The target was an anti-sigma factor from an unclassified member of the Gallionellaceae, possibly a single domain of the full protein.

Target sequence: MPGRRPTRRGENQLIRIENDRLLISGPLTLETIGEIAATPLCAEQPVRVIDLGEVEKVDSAAVALLLHWLRQVAQKECKLTFANVPKELHSLAALYDVADILALSANEKA

Starting binder sequence: SDIARVLAELSEDQAELFDRLKRKIEREAAEEGDGGAEERRRLVRKAKEEVLEMFERLIARAA

This is the structural model for those sequences.
Amino acid sequence: MPGRRPTRRGENQLIRIENDRLLISGPLTLETIGEIAATPLCAEQPVRVIDLGEVEKVDSAAVALLLHWLRQVAQKECKLTFANVPKELHSLAALYDVADILALSANEKA
Amino acid sequence: SDIARVLAELSEDQAELFDRLKRKIEREAAEEGDGGAEERRRLVRKAKEEVLEMFERLIARAA
Repeated sequence: MPGRRPTRRGENQLIRIENDRLLISGPLTLETIGEIAATPLCAEQPVRVIDLGEVEKVDSAAVALLLHWLRQVAQKECKLTFANVPKELHSLAALYDVADILALSANEKA
Repeated sequence: SDIARVLAELSEDQAELFDRLKRKIEREAAEEGDGGAEERRRLVRKAKEEVLEMFERLIARAA
């Protein structure tokens, strides 16, 4: 298995920013979380939406990341919404009893 | 590095997440016995240890 290198892996972006929307692709897991978490959300162009629609795999580190981001934006009076949350991530957040804190509405499909 | 610092914060957040889950399991077991509460607590403790160990390794590599 080829080793992961930051420059080589840039071909398949884990993160894209389009205006106030941060789009995450591929795995959102313990192995990828550090690079993704280092992205500033409250710079001069604040991110308002985290779009998880192209996330392919999650583990419990993903839930920790969402909590981290909410704390970060709350400290700076910014707002953050999570969009297109994968079922697996919603299930993990519900398992940890933090779906309401993350505003991951239970009215997301199934 | 900046990545190492962020990973340390995430590790602390993850530990709190596991503690919340443990408290939820304890609360539910006290009310009705959600069957297997001791097994669920054991699984949560094992998961917490494994995840925090992985964070430690990632932090060391990023430092």

The starting design was a 63-residue minibinder that lay against a largely helical face of the target, mainly through helix 1. Binder I3 and L7 packed on target G34, V6 on A37, and L10 on I33, L65 and H68. Further along, binder L17 and L21 covered a hydrophobic patch formed by target V63, L95, Y96 and V98. Polar contacts joined binder D13 to target R71, Q14 to S60, and R20, K24 and R27 to the region around D97. From helix 2, binder M54, F55 and L58 gathered on target L30.

All structures and binding changes were computed by structure prediction, and none was measured. Each trial was compared with the parent sequence, the best design up to that point. Mutations always refer to the binder.

## Trial 1

Q14H replaced a glutamine hydrogen-bonded to target S60, and L17I altered a leucine packed on target V63, Y96 and V98. The variant was expected to bind less strongly than the parent sequence. It could not be placed reliably on the target. Isoleucine branches closer to the backbone than leucine and may have fitted the patch less well, but either mutation could have been responsible.

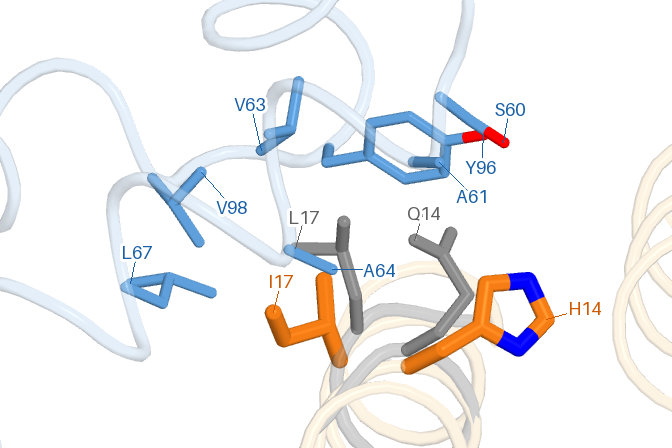
L17I and Q14H overlaid on the parent pose near target S60, V63 and Y96, with old side chains gray, new ones orange and target residues blue. In every panel, a dashed line is a polar contact in that particular model; some don't hold up in repeat predictions, and the text doesn't count them.

## Trial 2

L17I was next paired with E16D, which shortened a glutamate with no steady target contact. The variant's affinity was estimated to be lower than that of the parent sequence, and its binding mode was uncertain. Besides any change in packing at position 17, aspartate favors helices less than glutamate and might have loosened helix 1.

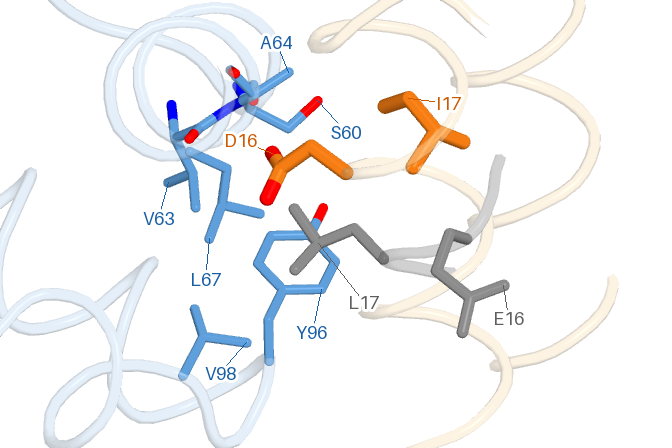
L17I and E16D superposed on the parent pose, with target V63, L67, Y96 and V98.

## Trial 3

V6R replaced a valine resting on target A37 and was combined with E16D, outside the interface. All told, the variant was predicted to bind the target more weakly. No dependable arrangement of the two chains emerged. A long, charged arginine may be a poor partner for alanine's methyl group, although a cost from E16D could not be excluded.

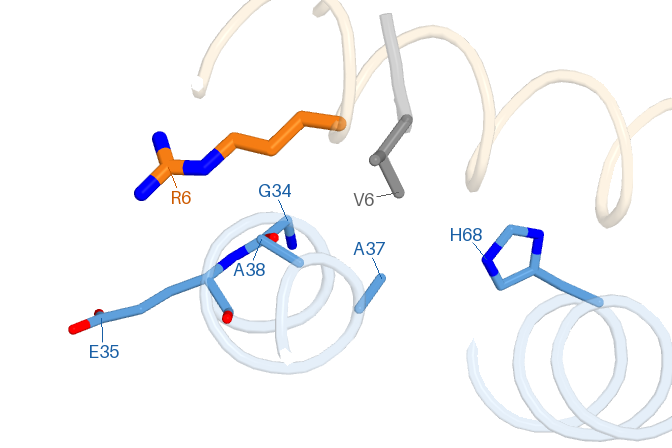
V6R overlaid on the parent pose beside target G34, A37 and A38.

## Trial 4

V6R and Q14H together changed the binder residues touching target A37 and S60. This variant was predicted to bind less strongly, and its position on the target was unresolved. Both variants carrying V6R had now fallen behind, consistent with a preference for a compact nonpolar residue there, though neither tested it alone.

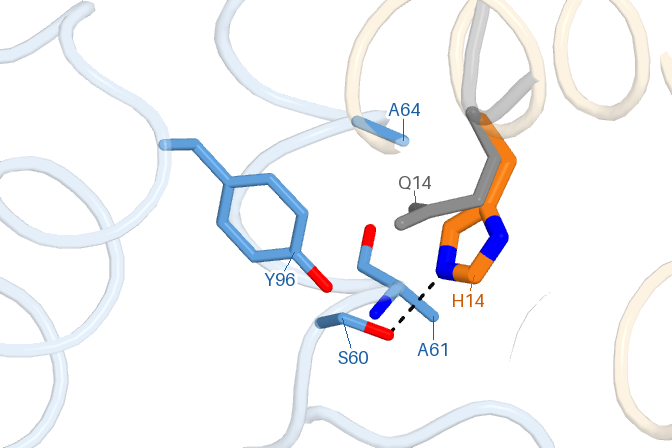
Q14H with target S60, A61, A64 and Y96.

## Trial 5

L17S shrank the leucine on the target's hydrophobic patch, while R20F removed an arginine that hydrogen-bonded to the backbone of target D97 and packed on V98. Affinity was estimated to be below that of the parent sequence. The modelled complex was too uncertain to yield contacts. Serine offers little nonpolar surface and the phenylalanine side chain cannot donate a hydrogen bond, so both mutations plausibly gave something up.

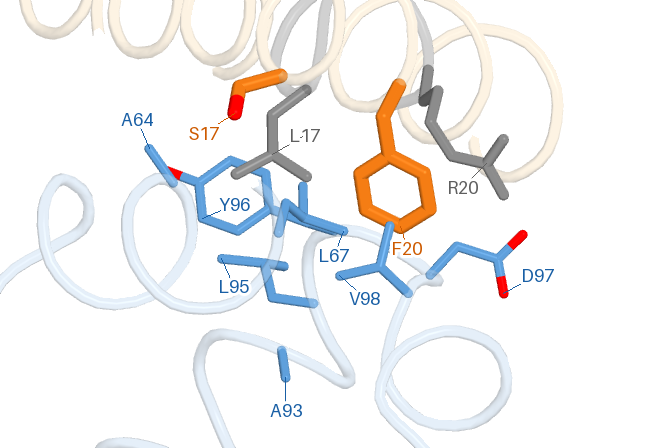
L17S and R20F laid onto the parent pose near target Y96, D97 and V98.

## Trial 6

I3F enlarged the residue lying on target G34, and R20N shortened the arginine that reached the D97 backbone. Overall, the variant was predicted to bind more weakly, with no well-defined placement. Asparagine can donate hydrogen bonds but may have been too short to reach, and the aromatic ring may have been awkward against the target helix.

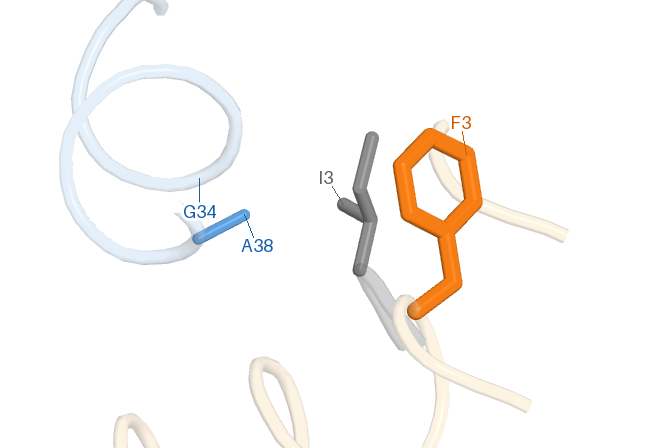
I3F superposed on the parent pose beside target G34 and A38.

## Trial 7

L7A trimmed the other side chain on target G34, and R20F again replaced the arginine at D97 and V98. The variant was expected to bind less strongly. Its docking was again uncertain. Because glycine has no side chain, the binder must supply the bulk at G34, which alanine may have failed to do. Each loss of R20 had also accompanied a predicted decline, always alongside another mutation.

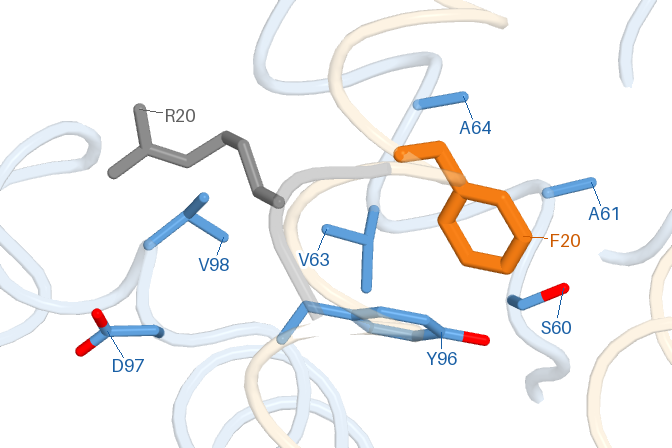
R20F overlaid on the parent pose, with target Y96, D97 and V98.

## Trial 8

R27E reversed the charge of a residue salt-bridged to target D97, and V51I enlarged a helix 2 valine that only grazed target L30. The variant's estimated affinity was lower than that of the parent sequence, and no trustworthy complex was obtained. Repulsion between the new glutamate and D97 was the likeliest explanation, although the effect of V51I was not separated from it.

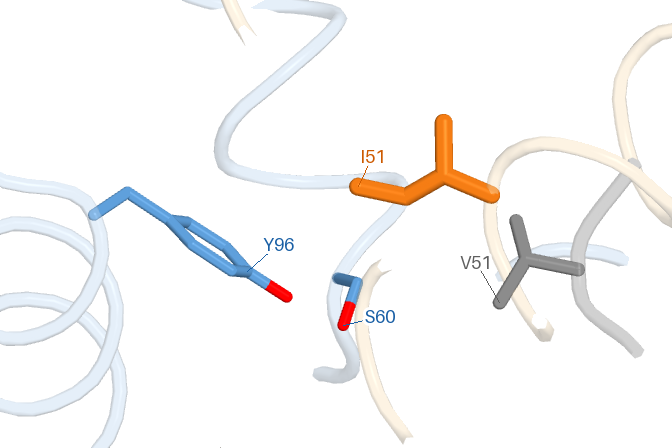
V51I with target S60 and Y96.

## Trial 9

Q14H, at the hydrogen bond to target S60, was combined with M54R, which replaced a methionine packed on target L30. All told, the variant was predicted to bind far more strongly, and it became the parent sequence.

H14 kept the hydrogen bond and packing at S60 and also packed on target A64. R54 still lay against L30 and added a salt bridge to target E31. Arginine probably suited this site because its aliphatic stem could cover the leucine while its charged tip reached the neighboring acid. The credit could not be divided, but the declines in trials 1 and 4 evidently did not mean that histidine was always unfavorable at position 14.

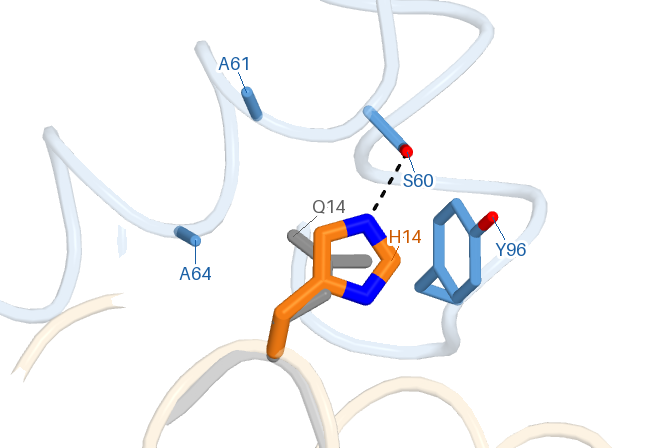
Q14H beside target S60, A61, A64 and Y96.

## Trial 10

R40K exchanged basic residues at a helix 2 position with no persistent target contact, and F55Y added a hydroxyl to a ring packed on target L30. The variant was expected to bind more strongly, and both mutations were carried into the new parent sequence. Y55 remained on L30, while K40 made no steady contact with the target. The contacts therefore did not explain the gain.

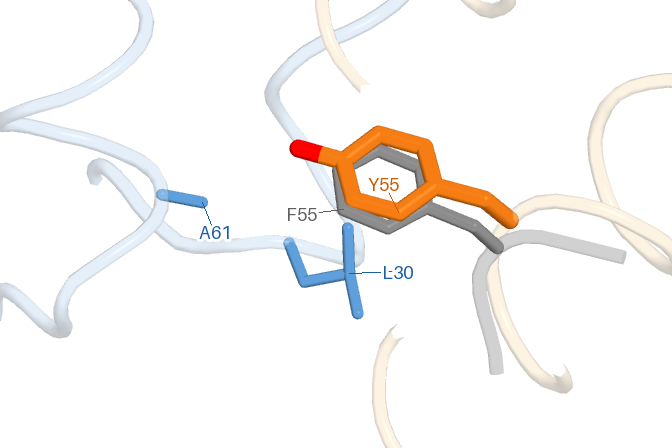
F55Y with target L30 and A61.

## Trial 11

L17N replaced a leucine that now packed on target V63, A64, L67, Y96 and V98, and V51E placed an acid at the fringe of target L30. Affinity was estimated to be far lower than that of the parent sequence. The binder no longer had a clear position on the target. Burying a polar amide in the hydrophobic patch was probably costly, and the glutamate may also have disturbed the binder's own packing.

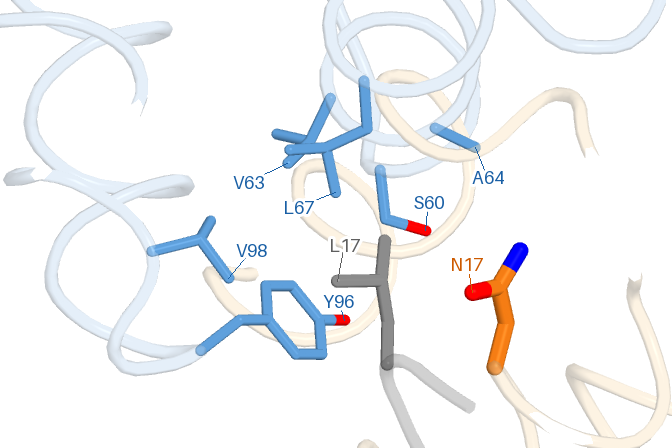
L17N laid onto the parent pose among target V63, A64, L67, Y96 and V98.

## Trial 12

L17I revisited the same patch, together with D19N at a position lacking steady target contact. On balance, the variant was predicted to bind about as strongly, and the parent sequence was retained.

I17 packed only on target V63 and Y96, and N19 stayed out of the interface. Binder D13 gained packing on target H68 and F18 on Y96, while K24 lost its salt bridge to D97. These shifts may have offset one another. Isoleucine thus appeared tolerable in this background, so it was not necessarily the cause of the declines in trials 1 and 2.

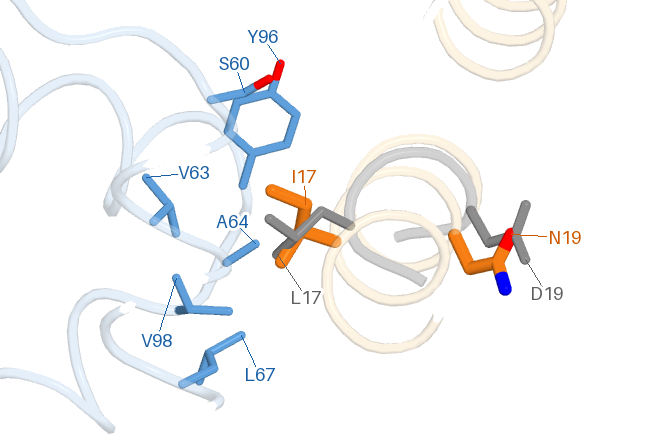
L17I and D19N with target V63, A64, L67, Y96 and V98.

## Trial 13

L10Y enlarged a leucine packed on target I33, L65 and H68, and D13L removed the aspartate salt-bridged to target R71. The variant was predicted to bind far less strongly.

Y10 kept the leucine's partners and also reached target A37 and A64, while L13 packed on H68 with no salt bridge. Broader contact thus did not translate into better predicted binding. The lost charge pair, crowding by the tyrosine, or both may have outweighed it.

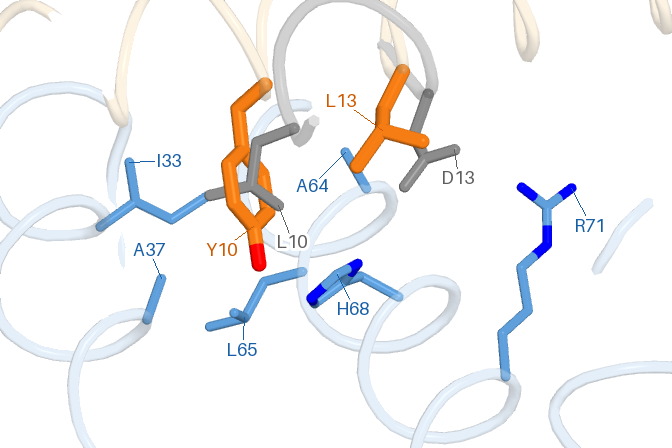
L10Y and D13L with target I33, A37, L65, H68 and R71.

## Trial 14

E9K reversed the charge of a residue that lay against target H68 in the parent sequence, and L58F enlarged a leucine on target L30. The variant's affinity was estimated to be much lower, and its orientation on the target was undetermined. Lysine may have been unwelcome near target H68 and R71, or phenylalanine too bulky for a site shared with binder R54 and Y55.

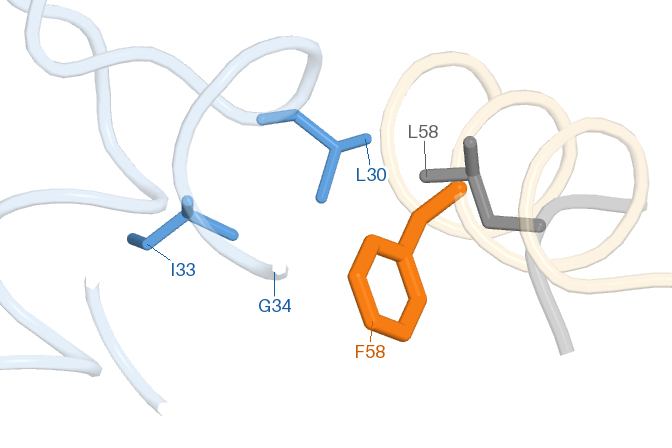
L58F beside target L30, I33 and G34.

## Trial 15

H14T replaced the histidine that hydrogen-bonded to target S60 and packed on S60, A61 and A64. K24H replaced a lysine that hydrogen-bonded to the target L95 backbone and formed a salt bridge with D97. Taken together, the mutations were predicted to weaken binding.

T14 only brushed the histidine's former partners, and H24 held no steady contact. The packing of binder E9 on target H68 and the salt bridge from R27 to D97 were also lost. Both replacements probably lacked reach, and histidine, being mostly neutral, is a poor substitute for lysine's charge.

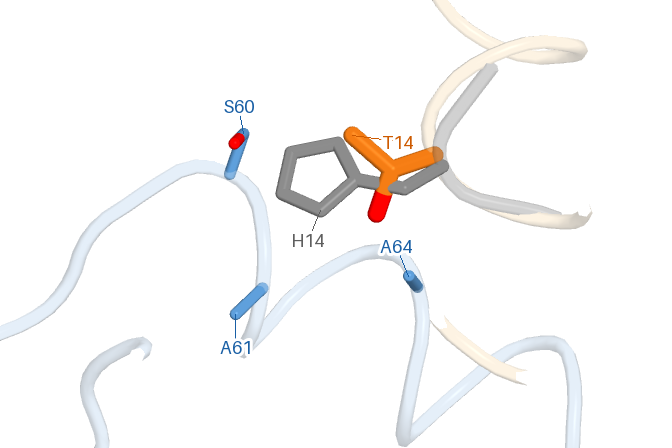
H14T with target S60, A61 and A64.

## Trial 16

L17R and L58E put charges in place of the leucines on the target's hydrophobic patch and on L30, respectively. The variant was expected to bind far less strongly, and no credible binding geometry was found. Either charge may have been costly to bury against nonpolar surface, and E58 could also have been repelled by target E31.

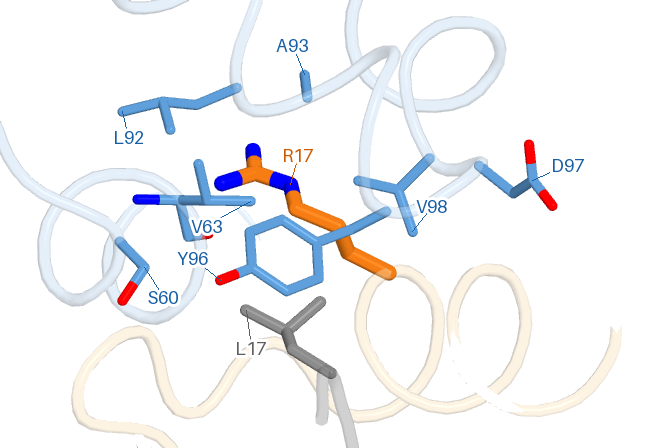
L17R overlaid on the parent pose near target V63, Y96, D97 and V98.

## Final design

The best design came from trial 10 and carried Q14H, R40K, M54R and F55Y. It was predicted to bind far more strongly than the starting design, with a confidently modelled interface.

Final binder sequence: SDIARVLAELSEDHAELFDRLKRKIEREAAEEGDGGAEEKRRLVRKAKEEVLERYERLIARAA

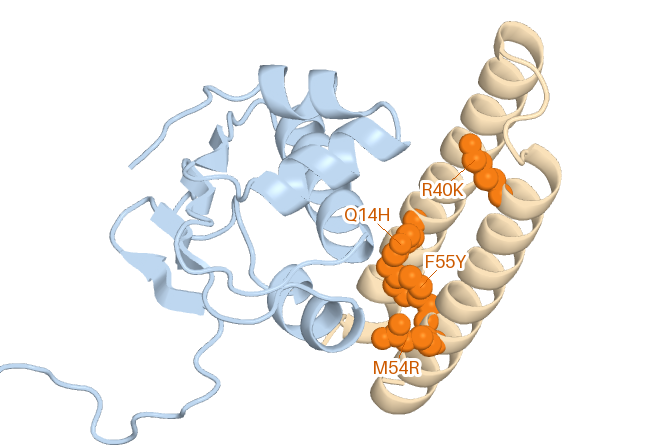
The final complex, with the target pale blue, the binder pale orange and side chains that differ from the start shown as orange spheres.

Because mutations were always paired, the preferences at individual positions were inferred. The predictions favored a nonpolar stripe along binder helix 1: V6 on target A37, L7 on G34, L10 on I33, L65 and H68, and L17 and L21 on the patch around Y96. Position 17 suited leucine or, in one background, isoleucine, whereas every variant with a polar or charged residue there fell behind.

Around this stripe, the predictions favored polar side chains of matching charge and sufficient reach: binder E9 and D13 near target H68 and R71, H14 at S60, and the long, basic R20, K24 and R27 around D97. On helix 2, they favored covering target L30 with Y55, L58 and R54, the last also pairing with E31. The changes to avoid, by the same predictions, were charges on the hydrophobic contacts without a nearby partner, aromatic enlargement of the residues at positions 3, 10 and 58, and shortening or reversing the charged side chains that faced target R71 and D97.